# An antibody against a helix-turn-helix domain

A lone histidine sits in a loop between two helices of the target, a helix-turn-helix domain protein from Pseudomonadota. Around it lie lysines, arginines, glutamates and a small hydrophobic patch. The binder is an antibody Fv. All structures and binding outcomes here come from computation, with none measured.

Target sequence: MIPERLKTARKKRHYTQELLAIKAGIDESTASSRISQYENGYSVPSYQLMQKIASILQIPTCYFYCDDEELADYLINYYRR

Starting binder: VH: QVQLKESGPGLVAPSQSLSITCTVSGFLSDDPFDNWVRQPPGKGLEWLGMISDDGETAYNSALKSRLSISKDNSKSQVFLKMNSLHTDDTARYYCARIESVDMEYWGQGTTLTVSS VL: DIQMTQSPASLSASVGETVTITCRASGNIDNFLAWYQQKQGKSPQLLVYYANRLADGVPSRFSGSGSGTQYSLKINSLQPEDFGSYYCQHSYDTPYTFGGGTKLEIK

Backbone model:
């Protein structure tokens, strides 16, 4: 999972880390620290959790794993089609 | 701890532009979202727009052609610009900050009167 | 854009009474709803976020409830300091919108 893409996508949706975590069903007591750890690369979300986050952000899950920047740009445009 | 203070011109003629500055002091969180909200005399609150720490903006749909929000992180300042003022733009203008959930911190507001 | 319809526009009540203010959203907002209190001449203050969670320092006589498009703020055992205006706001997606407000006056 590419942490900077999570951070950028969250900010584009105007969600705080806490609001995104709550939408994703992460326990309230750890919600913002969990998202912060994912965005800073300290920990990695499960694939199932990342699928849920991607759905909330309205972005294809594979975008967050795609090393090819040109392909990643295409993936974003696919969702907007 | 976190404090916001608006400063603006007070009185402006119609068709001119408004520029208001919000100065933020105190401890800053990781990813704040700064908002502008206005309140005409005796009326309700109207959300104008917001800006993230890295400059991503969103605007009130009815007003977005006249609004611009920017910030200078080195000075801890957020700016609201509104063009083509009408007398209907007379209001108290607030800045408000989202630190974790919703707008937890508000400035005292500054009054703008638009009249000839 | 999601619009918020808040009711009533004004409400008179006595100290010690229980009052309820409602907001309806024009579309689903999934509990991304806040309640603000504004006392005369002052800035708004956050009371409730996520539909039902109290902001820090807010007395437990305030409570929020609701889901989907229908939300309520309840104030039990009104105190003299509770009189003022109340606004709901959704934060589901931008643009955010406020309800029209409710002015709560002492009877």
């Amino acid at each position: 999972m590419i942490p900077e893409r999570l951070k950028t996508a969250r900010k584009k949706r105007h969600y705080t880390q806490e609001l995104l975590a709550i939408k994703a069903g992460i326990d309230e007591s750890t919600a913002s620290s969990r998202i912060s750890q994912y965005e800073n690369g300290y920990s990695v979300p499960s694939y199932q959790l990342m699928q849920k986050i991607a759905s909330i952000l309205q972005i294809p899950t594979c975008y967050f794993y795609c090393d090819d920047e040109e392909l990643a740009d295409y993936l974003i445009n696919y969702y907007r089609r | 701890q976190v404090q916001l203070k608006e400063s603006g011109p007070g009185l402006v003629a119609p068709s001119q532009s408004l520029s208001i500055t919000c100065t933020v002091s105190g401890f800053l969180s990781d990813d704040p979202f700064d908002n502008w909200v206005r309140q005409p005399p005796g009326k309700g609150l109207e959300w104008l727009g917001m800006i993230s720490d890295d400059g991503e903006t969103a605007y009130n749909s009815a007003l977005k052609s006249r609004l611009s929000i920017s910030k200078d992180n080195s000075k801890s300042q957020v700016f609201l610009k509104m063009n083509s003022l009408h007398t209907d733009d007379t209001a108290r203008y607030y800045c408000a900050r989202i630190e974790s959930v919703d707008m937890e911190y508000w400035g005292q507001g500054t009054t703008l009167t638009v009249s000839s | 854009d999601i619009q918020m319809t808040q009711s009533p526009a004004s409400l008179s009540a006595s100290v010690g009474e229980t009052v309820t203010i409602t907001c309806r959203a024009s579309g689903n907002i999934d509990n991304f709803l806040a309640w603000y209190q504004q006392k005369q001449g002052k800035s708004p203050q956050l009371l409730v976020y996520y539909a039902n969670r109290l902001a820090d320092g807010v007395p437990s006589r305030f409570s929020g409830s609701g889901s989907g498009t229908q939300y309520s703020l309840k104030i039990n055992s009104l105190q003299p300091e509770d009189f003022g205006s109340y606004y709901c706001q959704h934060s589901y997606d931008t643009p955010y919108t406020f309800g029209g407000g409710t002015k709560l006056e002492i009877k």

Numbering runs sequentially along each chain. Each round makes swaps in the template, the best design so far, and is compared with it.

## The edges of the site

Round 1. Does swapping heavy-chain Asp31 to Leu and light-chain Arg53 to Asn weaken or strengthen association with the target?

Prediction: It weakens it greatly. In the template, Asp31 forms salt bridges with target Arg10 and Lys11, though it lies near the like-charged Glu39, and Arg53 pairs with target Glu28. Neutral replacements cannot keep these charge pairs, a plausible cause, but the variant has no reliable pose to inspect.

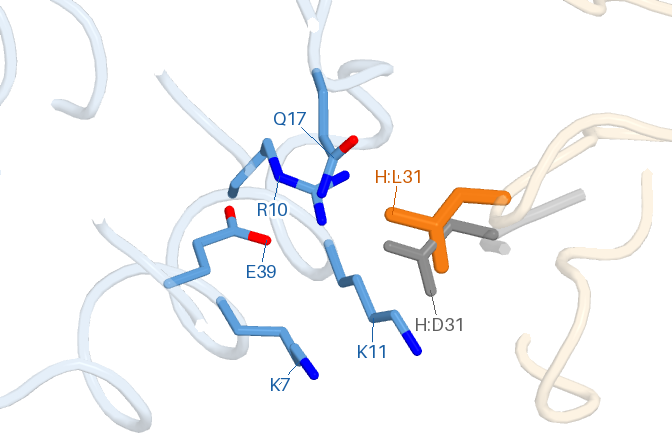
Heavy-chain Asp31 to Leu near target Arg10, Lys11 and Glu39, with the old side chain gray, the new one orange and target residues blue. Only one of the repeated predictions is pictured each time, with dashes for its possible hydrogen bonds; only those that persist from model to model count as bonds in the text.

Round 2. We introduce heavy-chain Asp31 to Leu with light-chain Tyr92 to Gln. What happens to binding?

Prediction: Binding decreases. Tyr92 only grazes target Tyr15 and Lys23, and again the variant cannot be placed with confidence. Suspicion falls on the loss of Asp31, shared by both rounds, though neither isolates it.

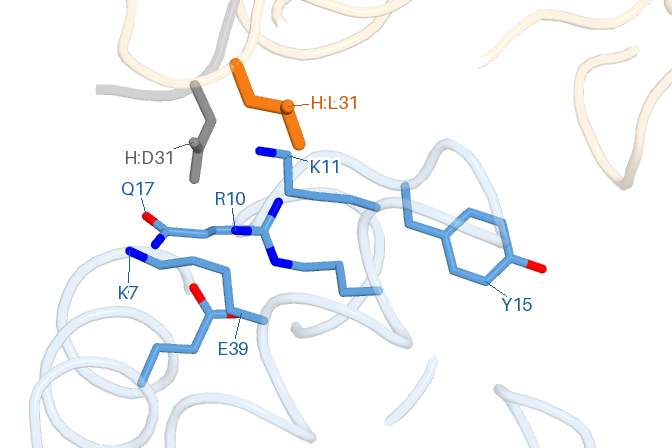
Heavy-chain Asp31 to Leu beside target Arg10, Lys11, Tyr15 and Glu39.

Round 3. Suppose we swap heavy-chain Asp30 to Tyr, light-chain Tyr50 to Trp and light-chain Arg53 to Ser. What would happen to binding?

Prediction: It would probably weaken sharply. Asp30 has no steady contact, but Tyr50 rests on target Ile22 and Arg53 pairs with target Glu28. A bulkier ring and a missing charge may disturb this edge, though the pose is too uncertain to tell.

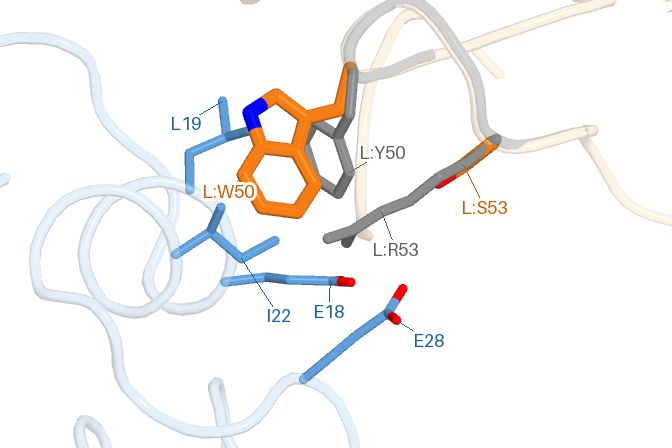
Light-chain Tyr50 to Trp and Arg53 to Ser, laid onto the template's pose, near target Leu19, Ile22 and Glu28.

## Around the histidine loop

Round 4. Are heavy-chain Glu56 to Asp and Ser100 to Lys together expected to enhance or reduce affinity?

Prediction: They are expected to enhance it. In CDR-H2, the shorter Asp56 keeps the salt bridge to target Lys12, trading packing there for a hydrogen bond to target His14. In CDR-H3, Lys100 retains the backbone hydrogen bond to target Thr16. Light-chain Thr94 loses its hydrogen bond to His14 and light-chain Phe32 leaves target Leu19, so the contacts do not clearly explain the gain. Both swaps enter the template.

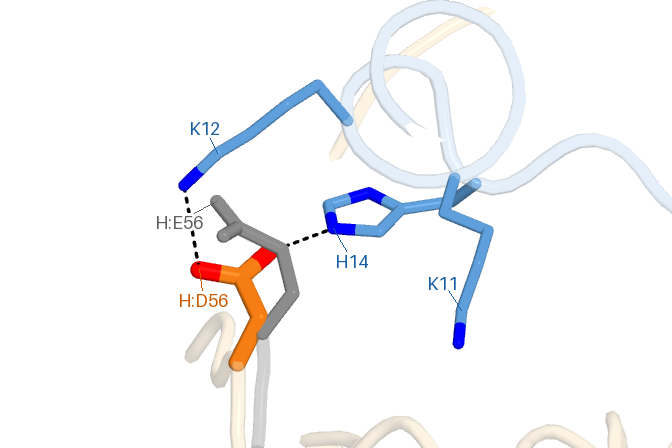
Heavy-chain Glu56 to Asp beside target Lys11, Lys12 and His14.

Round 5. Does combining heavy-chain Asp54 to Ser, heavy-chain Glu99 to Ser and light-chain Ser91 to Lys weaken or strengthen association?

Prediction: It weakens it greatly. Asp54 pairs with target Lys11, while Glu99 and Ser91 merely brush target Thr16 and Tyr15, respectively. No dependable pose emerges. Removing two acids and adding a base may suit this largely basic site poorly.

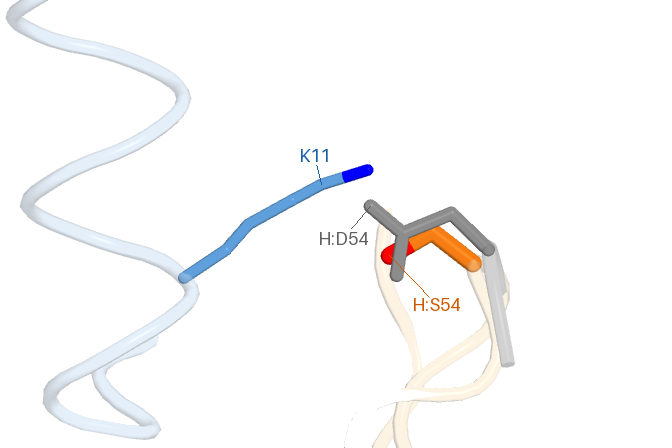
Heavy-chain Asp54 to Ser beside target Lys11.

Round 6. We introduce heavy-chain Phe33 to Met and light-chain Thr94 to Ala. What happens to binding?

Prediction: Binding decreases. Met33 lies against target His14, Tyr15 and Thr16, as Phe33 does, but Ala94 loses the threonine's packing on His14. Either that gap or the exchange of a flat ring for a flexible chain could be responsible.

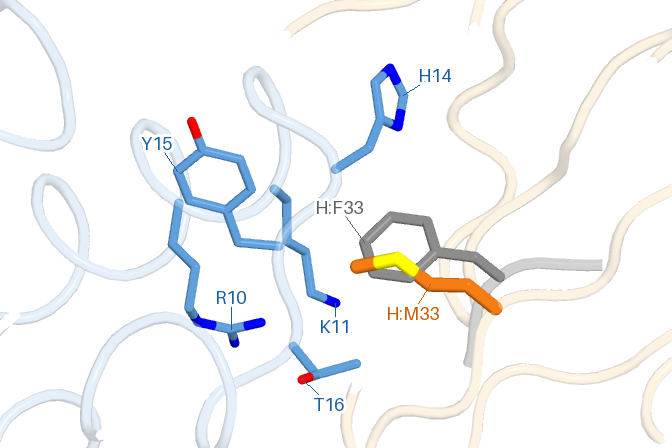
Heavy-chain Phe33 to Met against target His14, Tyr15 and Thr16.

## The helices on either side

Round 7. Suppose we swap heavy-chain Ser52 to Asp, light-chain Phe32 to Glu and light-chain Tyr49 to Trp. What would happen to binding?

Prediction: It would likely improve greatly. In CDR-L1, Phe32 simply packs against target Tyr15 and Lys23. Glu32 still packs on Tyr15, but also hydrogen-bonds to it and forms a salt bridge with Lys23, an attractive explanation that this triple swap cannot isolate.

Asp52 comes into light contact with target Lys11. Trp49, in the framework, gives up a hydrogen bond to target Glu28 and skims Glu18 and Ile22. Elsewhere, light-chain Tyr50 gains packing on target Leu19 and light-chain Tyr92 a backbone hydrogen bond to target Arg13, while heavy-chain Asp56 loses its bonds. All three swaps are carried forward.

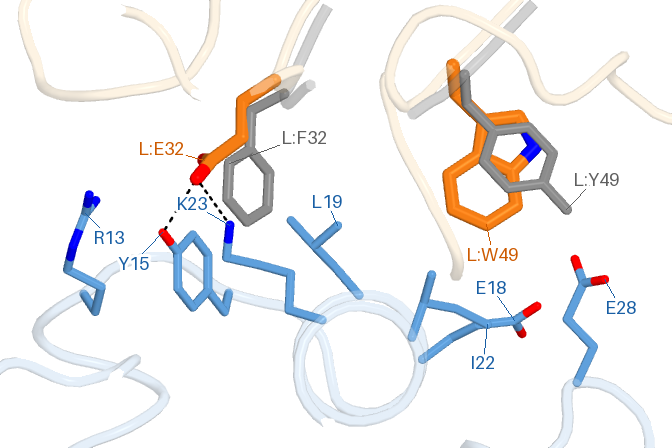
Light-chain Phe32 to Glu and Tyr49 to Trp near target Tyr15, Glu18, Ile22, Lys23 and Glu28.

Round 8. Are heavy-chain Val101 to Ala and light-chain Asp30 to Phe expected to enhance or reduce affinity?

Prediction: Neither, so the template stays. Ala101 loses the valine's packing on target Glu18, heavy-chain Lys100 loses its salt bridge there, and Phe30 cannot pair with target Lys23 as Asp30 does. These contacts may be dispensable, or offset by new packing of light-chain Arg53 on target Ile22 and light-chain Tyr92 on target Arg13.

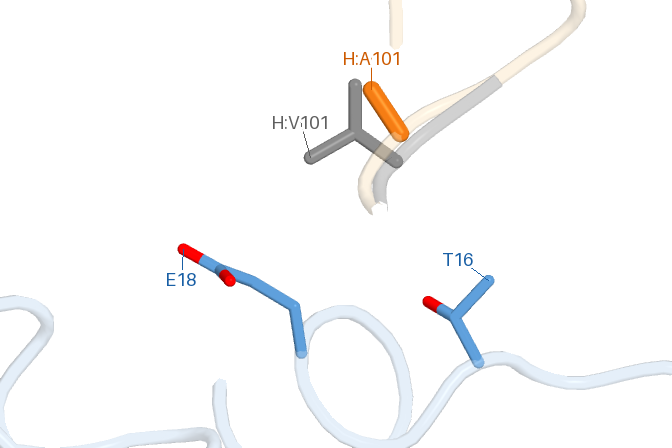
Heavy-chain Val101 to Ala near target Thr16 and Glu18.

## Where CDR-H1 and CDR-H2 meet the target

Round 9. Does swapping heavy-chain Phe33 to Asp and Asp54 to Ile weaken or strengthen association?

Prediction: It weakens it. Asp33 takes up a salt bridge with target Lys11 as Ile54 drops one. That lysine remains paired, but the ring's packing on target His14, Tyr15 and Thr16 is gone, which suggests that charge cannot stand in for it.

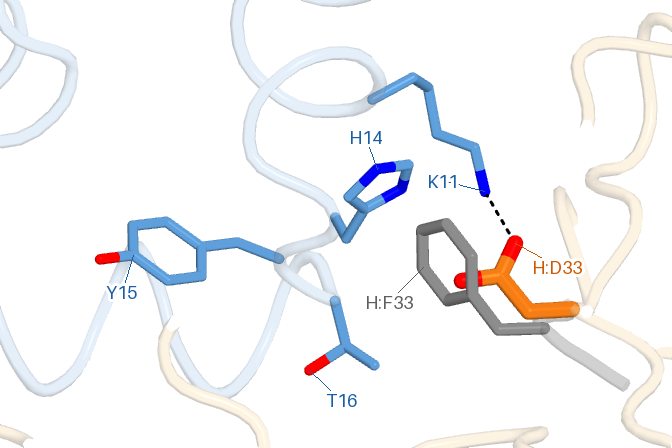
Heavy-chain Phe33 to Asp among target Lys11, His14, Tyr15 and Thr16.

Round 10. We introduce heavy-chain Asp31 to Tyr, heavy-chain Phe33 to Leu and light-chain Asp30 to Thr. What happens to binding?

Prediction: Binding decreases. Tyr31 exchanges the salt bridge to target Arg10 for packing on Lys7 and Gln17, and Leu33 hardly reaches the target's histidine loop. Thr30 holds target Lys23 through hydrogen bonds in place of a salt bridge. Since light-chain Asp30 is replaced without net cost in round 8, the heavy-chain swaps are likelier causes.

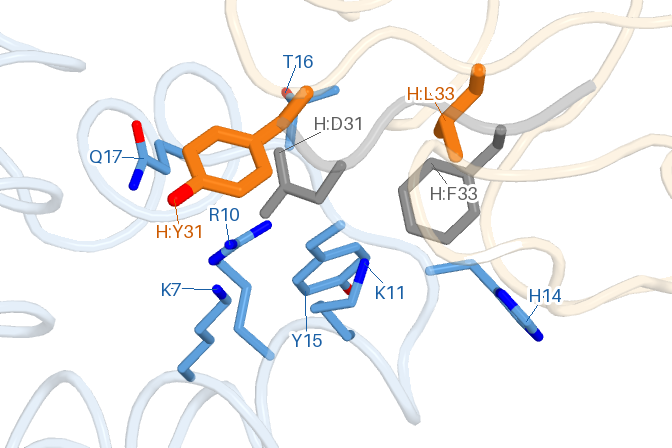
Heavy-chain Asp31 to Tyr and Phe33 to Leu near target Lys7, Arg10, His14, Thr16 and Gln17.

Round 11. Suppose we swap heavy-chain Asp52 to Trp and light-chain Tyr96 to Gln. What would happen to binding?

Prediction: It would probably weaken sharply. Trp52 packs on target His14, but heavy-chain Met50 loses its place there and heavy-chain Asp54 loses its salt bridge to target Lys11. Gln96 gives up the tyrosine's faint contact with His14. The large indole may crowd its neighbours while removing a useful negative charge.

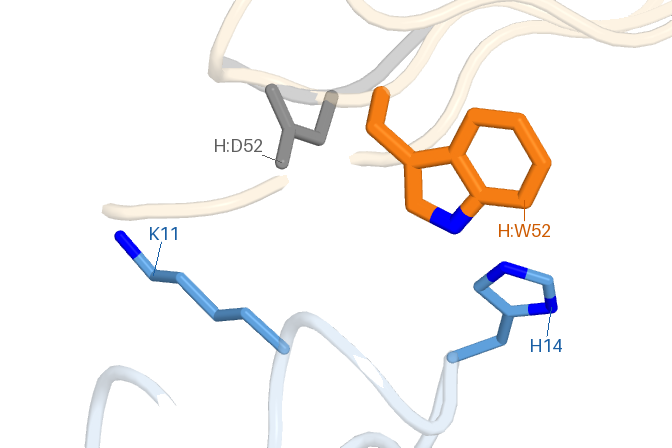
Heavy-chain Asp52 to Trp beside target Lys11 and His14.

## CDR-H3 and the light chain

Round 12. Are heavy-chain Val101 to Lys and light-chain Tyr92 to Trp expected to enhance or reduce affinity?

Prediction: They are expected to do neither, and are not kept. Lys101 leaves target Glu18, where the valine packs, and only brushes Thr16. Trp92 preserves the hydrogen bond to target Arg13, a backbone interaction that may explain why either ring serves.

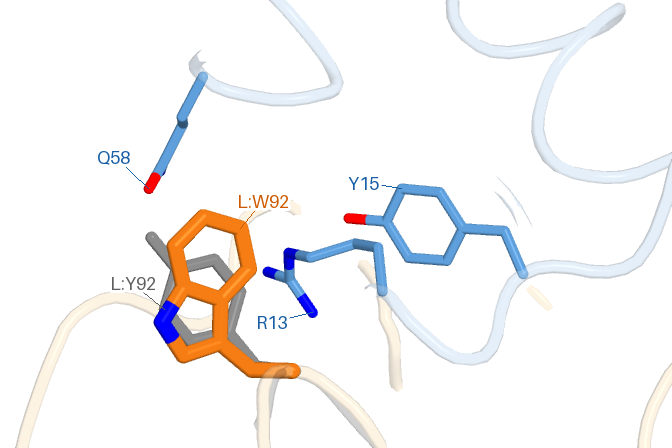
Light-chain Tyr92 to Trp near target Arg13, Tyr15 and Gln58.

Round 13. Does pairing heavy-chain Val101 to Lys with light-chain Trp49 to Tyr weaken or strengthen association?

Prediction: It does neither, and the template stands. Lys101 makes only glancing contact with target Glu18, and heavy-chain Lys100 loses its salt bridge there, while Tyr49 gains a hydrogen bond to it. Restoring the tyrosine without net cost suggests that Trp49 is not the main source of the gain in round 7.

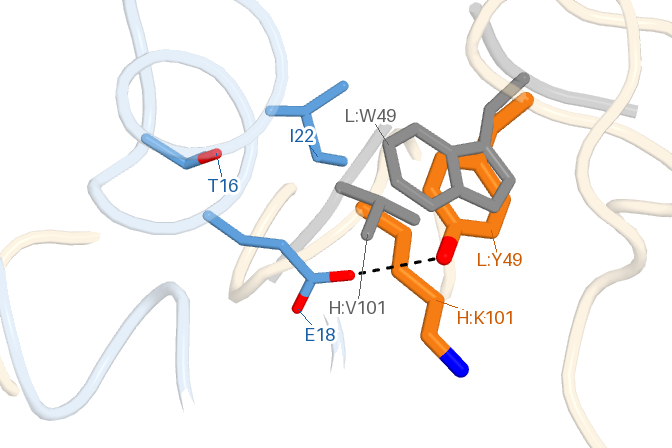
Light-chain Trp49 to Tyr and heavy-chain Val101 to Lys near target Thr16, Glu18 and Ile22.

## The heavy-chain loops

Round 14. We introduce heavy-chain Asp54 to Trp and light-chain Tyr96 to Leu. What happens to binding?

Prediction: Binding stays put, as does the template. Trp54 replaces a salt bridge with packing on target Lys7, Thr8 and Lys11, and heavy-chain Asp52 takes over the pairing with Lys11. Leu96 makes no steady contact. The tyrosine thus looks dispensable, pointing toward Trp52 as the problem in round 11.

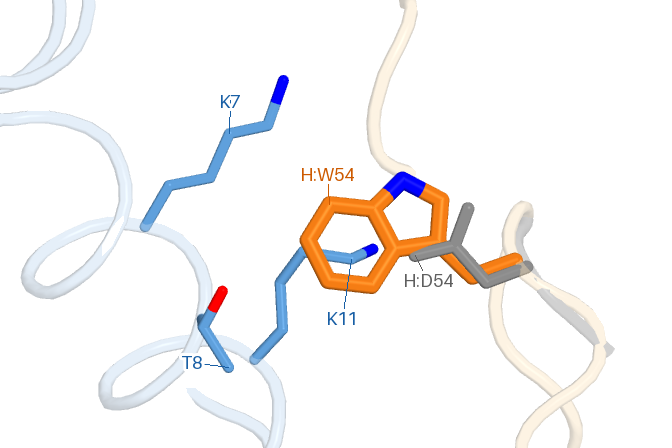
Heavy-chain Asp54 to Trp against target Lys7, Thr8 and Lys11.

Round 15. Suppose we swap heavy-chain Asp54 to Arg and Lys100 to Leu. What would happen to binding?

Prediction: Probably little would change, so neither swap is adopted. Arg54 approaches the like charges of target Lys7 and Lys11, perhaps compensating by packing on Lys11, pairing with Glu4 and hydrogen-bonding to Thr8. Heavy-chain Asp52 again pairs with Lys11. Leu100 loses target Glu18 but keeps the backbone hydrogen bond to Thr16.

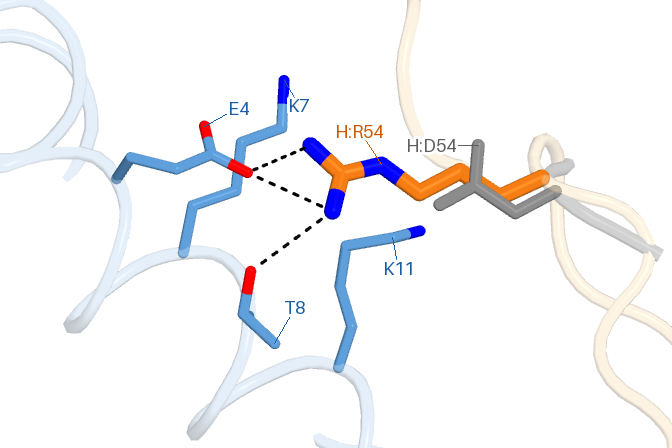
Heavy-chain Asp54 to Arg among target Glu4, Lys7, Thr8 and Lys11.

Round 16. Are heavy-chain Pro32 to Val and Val101 to Ala expected to enhance or reduce affinity?

Prediction: They are expected to enhance it, and both join the template. Neither proline nor valine at position 32 steadily touches the target. Ala101 and heavy-chain Lys100 let go of target Glu18, while light-chain Trp49 packs there and light-chain Arg53 packs on target Ile22. Ala101 brings no net gain in round 8, so removing the rigid proline may help CDR-H1 settle, though the contacts do not establish this.

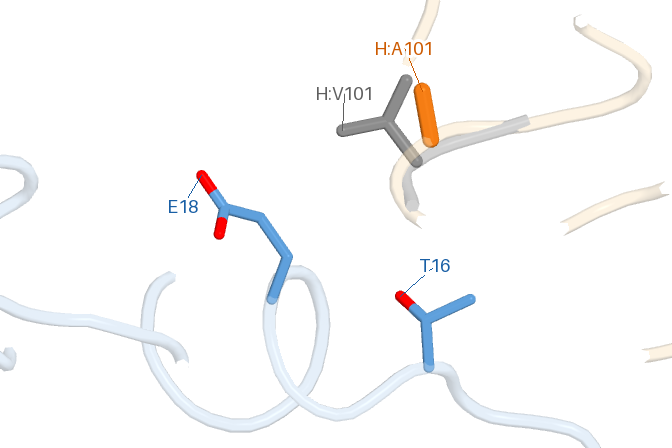
Heavy-chain Val101 to Ala beside target Thr16 and Glu18.

Round 17. Does swapping heavy-chain Asp31 to Tyr and Asp54 to Gly weaken or strengthen association?

Prediction: It weakens it, and the template is retained. Tyr31 only skims target Arg10, Gln17, Glu39 and Asn40, and Gly54 scarcely meets target Lys11. Both salt bridges vanish with little in return, which probably outweighs relieving the repulsion from Glu39.

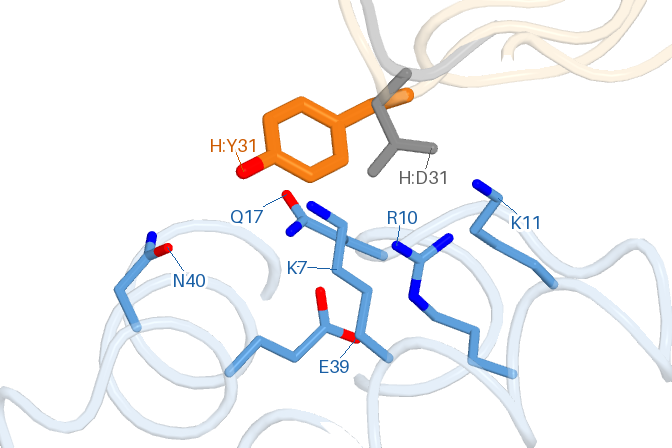
Heavy-chain Asp31 to Tyr near target Arg10, Gln17, Glu39 and Asn40.

## What this target wants

The best design comes from round 16, with a confidently modelled interface and predicted binding far better than at the start. It carries heavy-chain Val32, Asp52, Asp56, Lys100 and Ala101, and light-chain Glu32 and Trp49.

Final binder: VH: QVQLKESGPGLVAPSQSLSITCTVSGFLSDDVFDNWVRQPPGKGLEWLGMIDDDGDTAYNSALKSRLSISKDNSKSQVFLKMNSLHTDDTARYYCARIEKADMEYWGQGTTLTVSS VL: DIQMTQSPASLSASVGETVTITCRASGNIDNELAWYQQKQGKSPQLLVWYANRLADGVPSRFSGSGSGTQYSLKINSLQPEDFGSYYCQHSYDTPYTFGGGTKLEIK

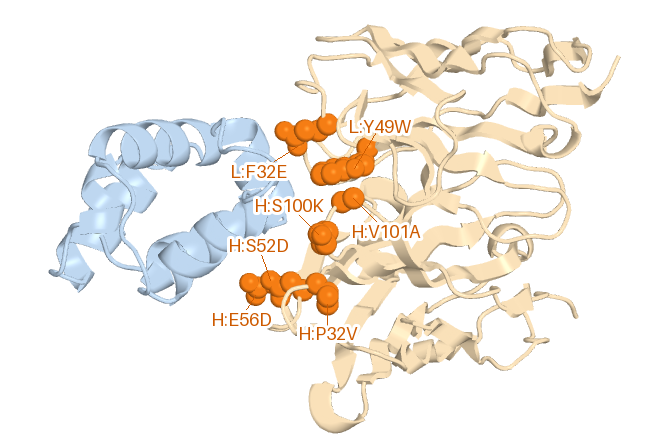
The final complex, with the target pale blue, the binder pale orange and side chains that differ from the start as orange spheres.

The predictions favor acids facing the target's basic residues: heavy-chain Asp31 at Arg10, heavy-chain Asp52, Asp53 and Asp54 around Lys11, and light-chain Glu32 between Tyr15 and Lys23. Heavy-chain position 54 tolerates Trp or Arg, which make new contacts while Asp52 covers Lys11.

They also favor heavy-chain Phe33 and Met50 against the target's histidine loop, light-chain aromatics at 49 and 50 over target Leu19 and Ile22, and light-chain Arg53 opposite target Glu28. Heavy-chain position 100 and light-chain position 92 make backbone hydrogen bonds and allow some side-chain variety, as does heavy-chain position 101.

Avoid bulk at heavy-chain position 52, and avoid replacing heavy-chain Asp31, heavy-chain Phe33 or light-chain Arg53. Every variant making such a change has weaker predicted binding, although each carries other swaps that may share the blame.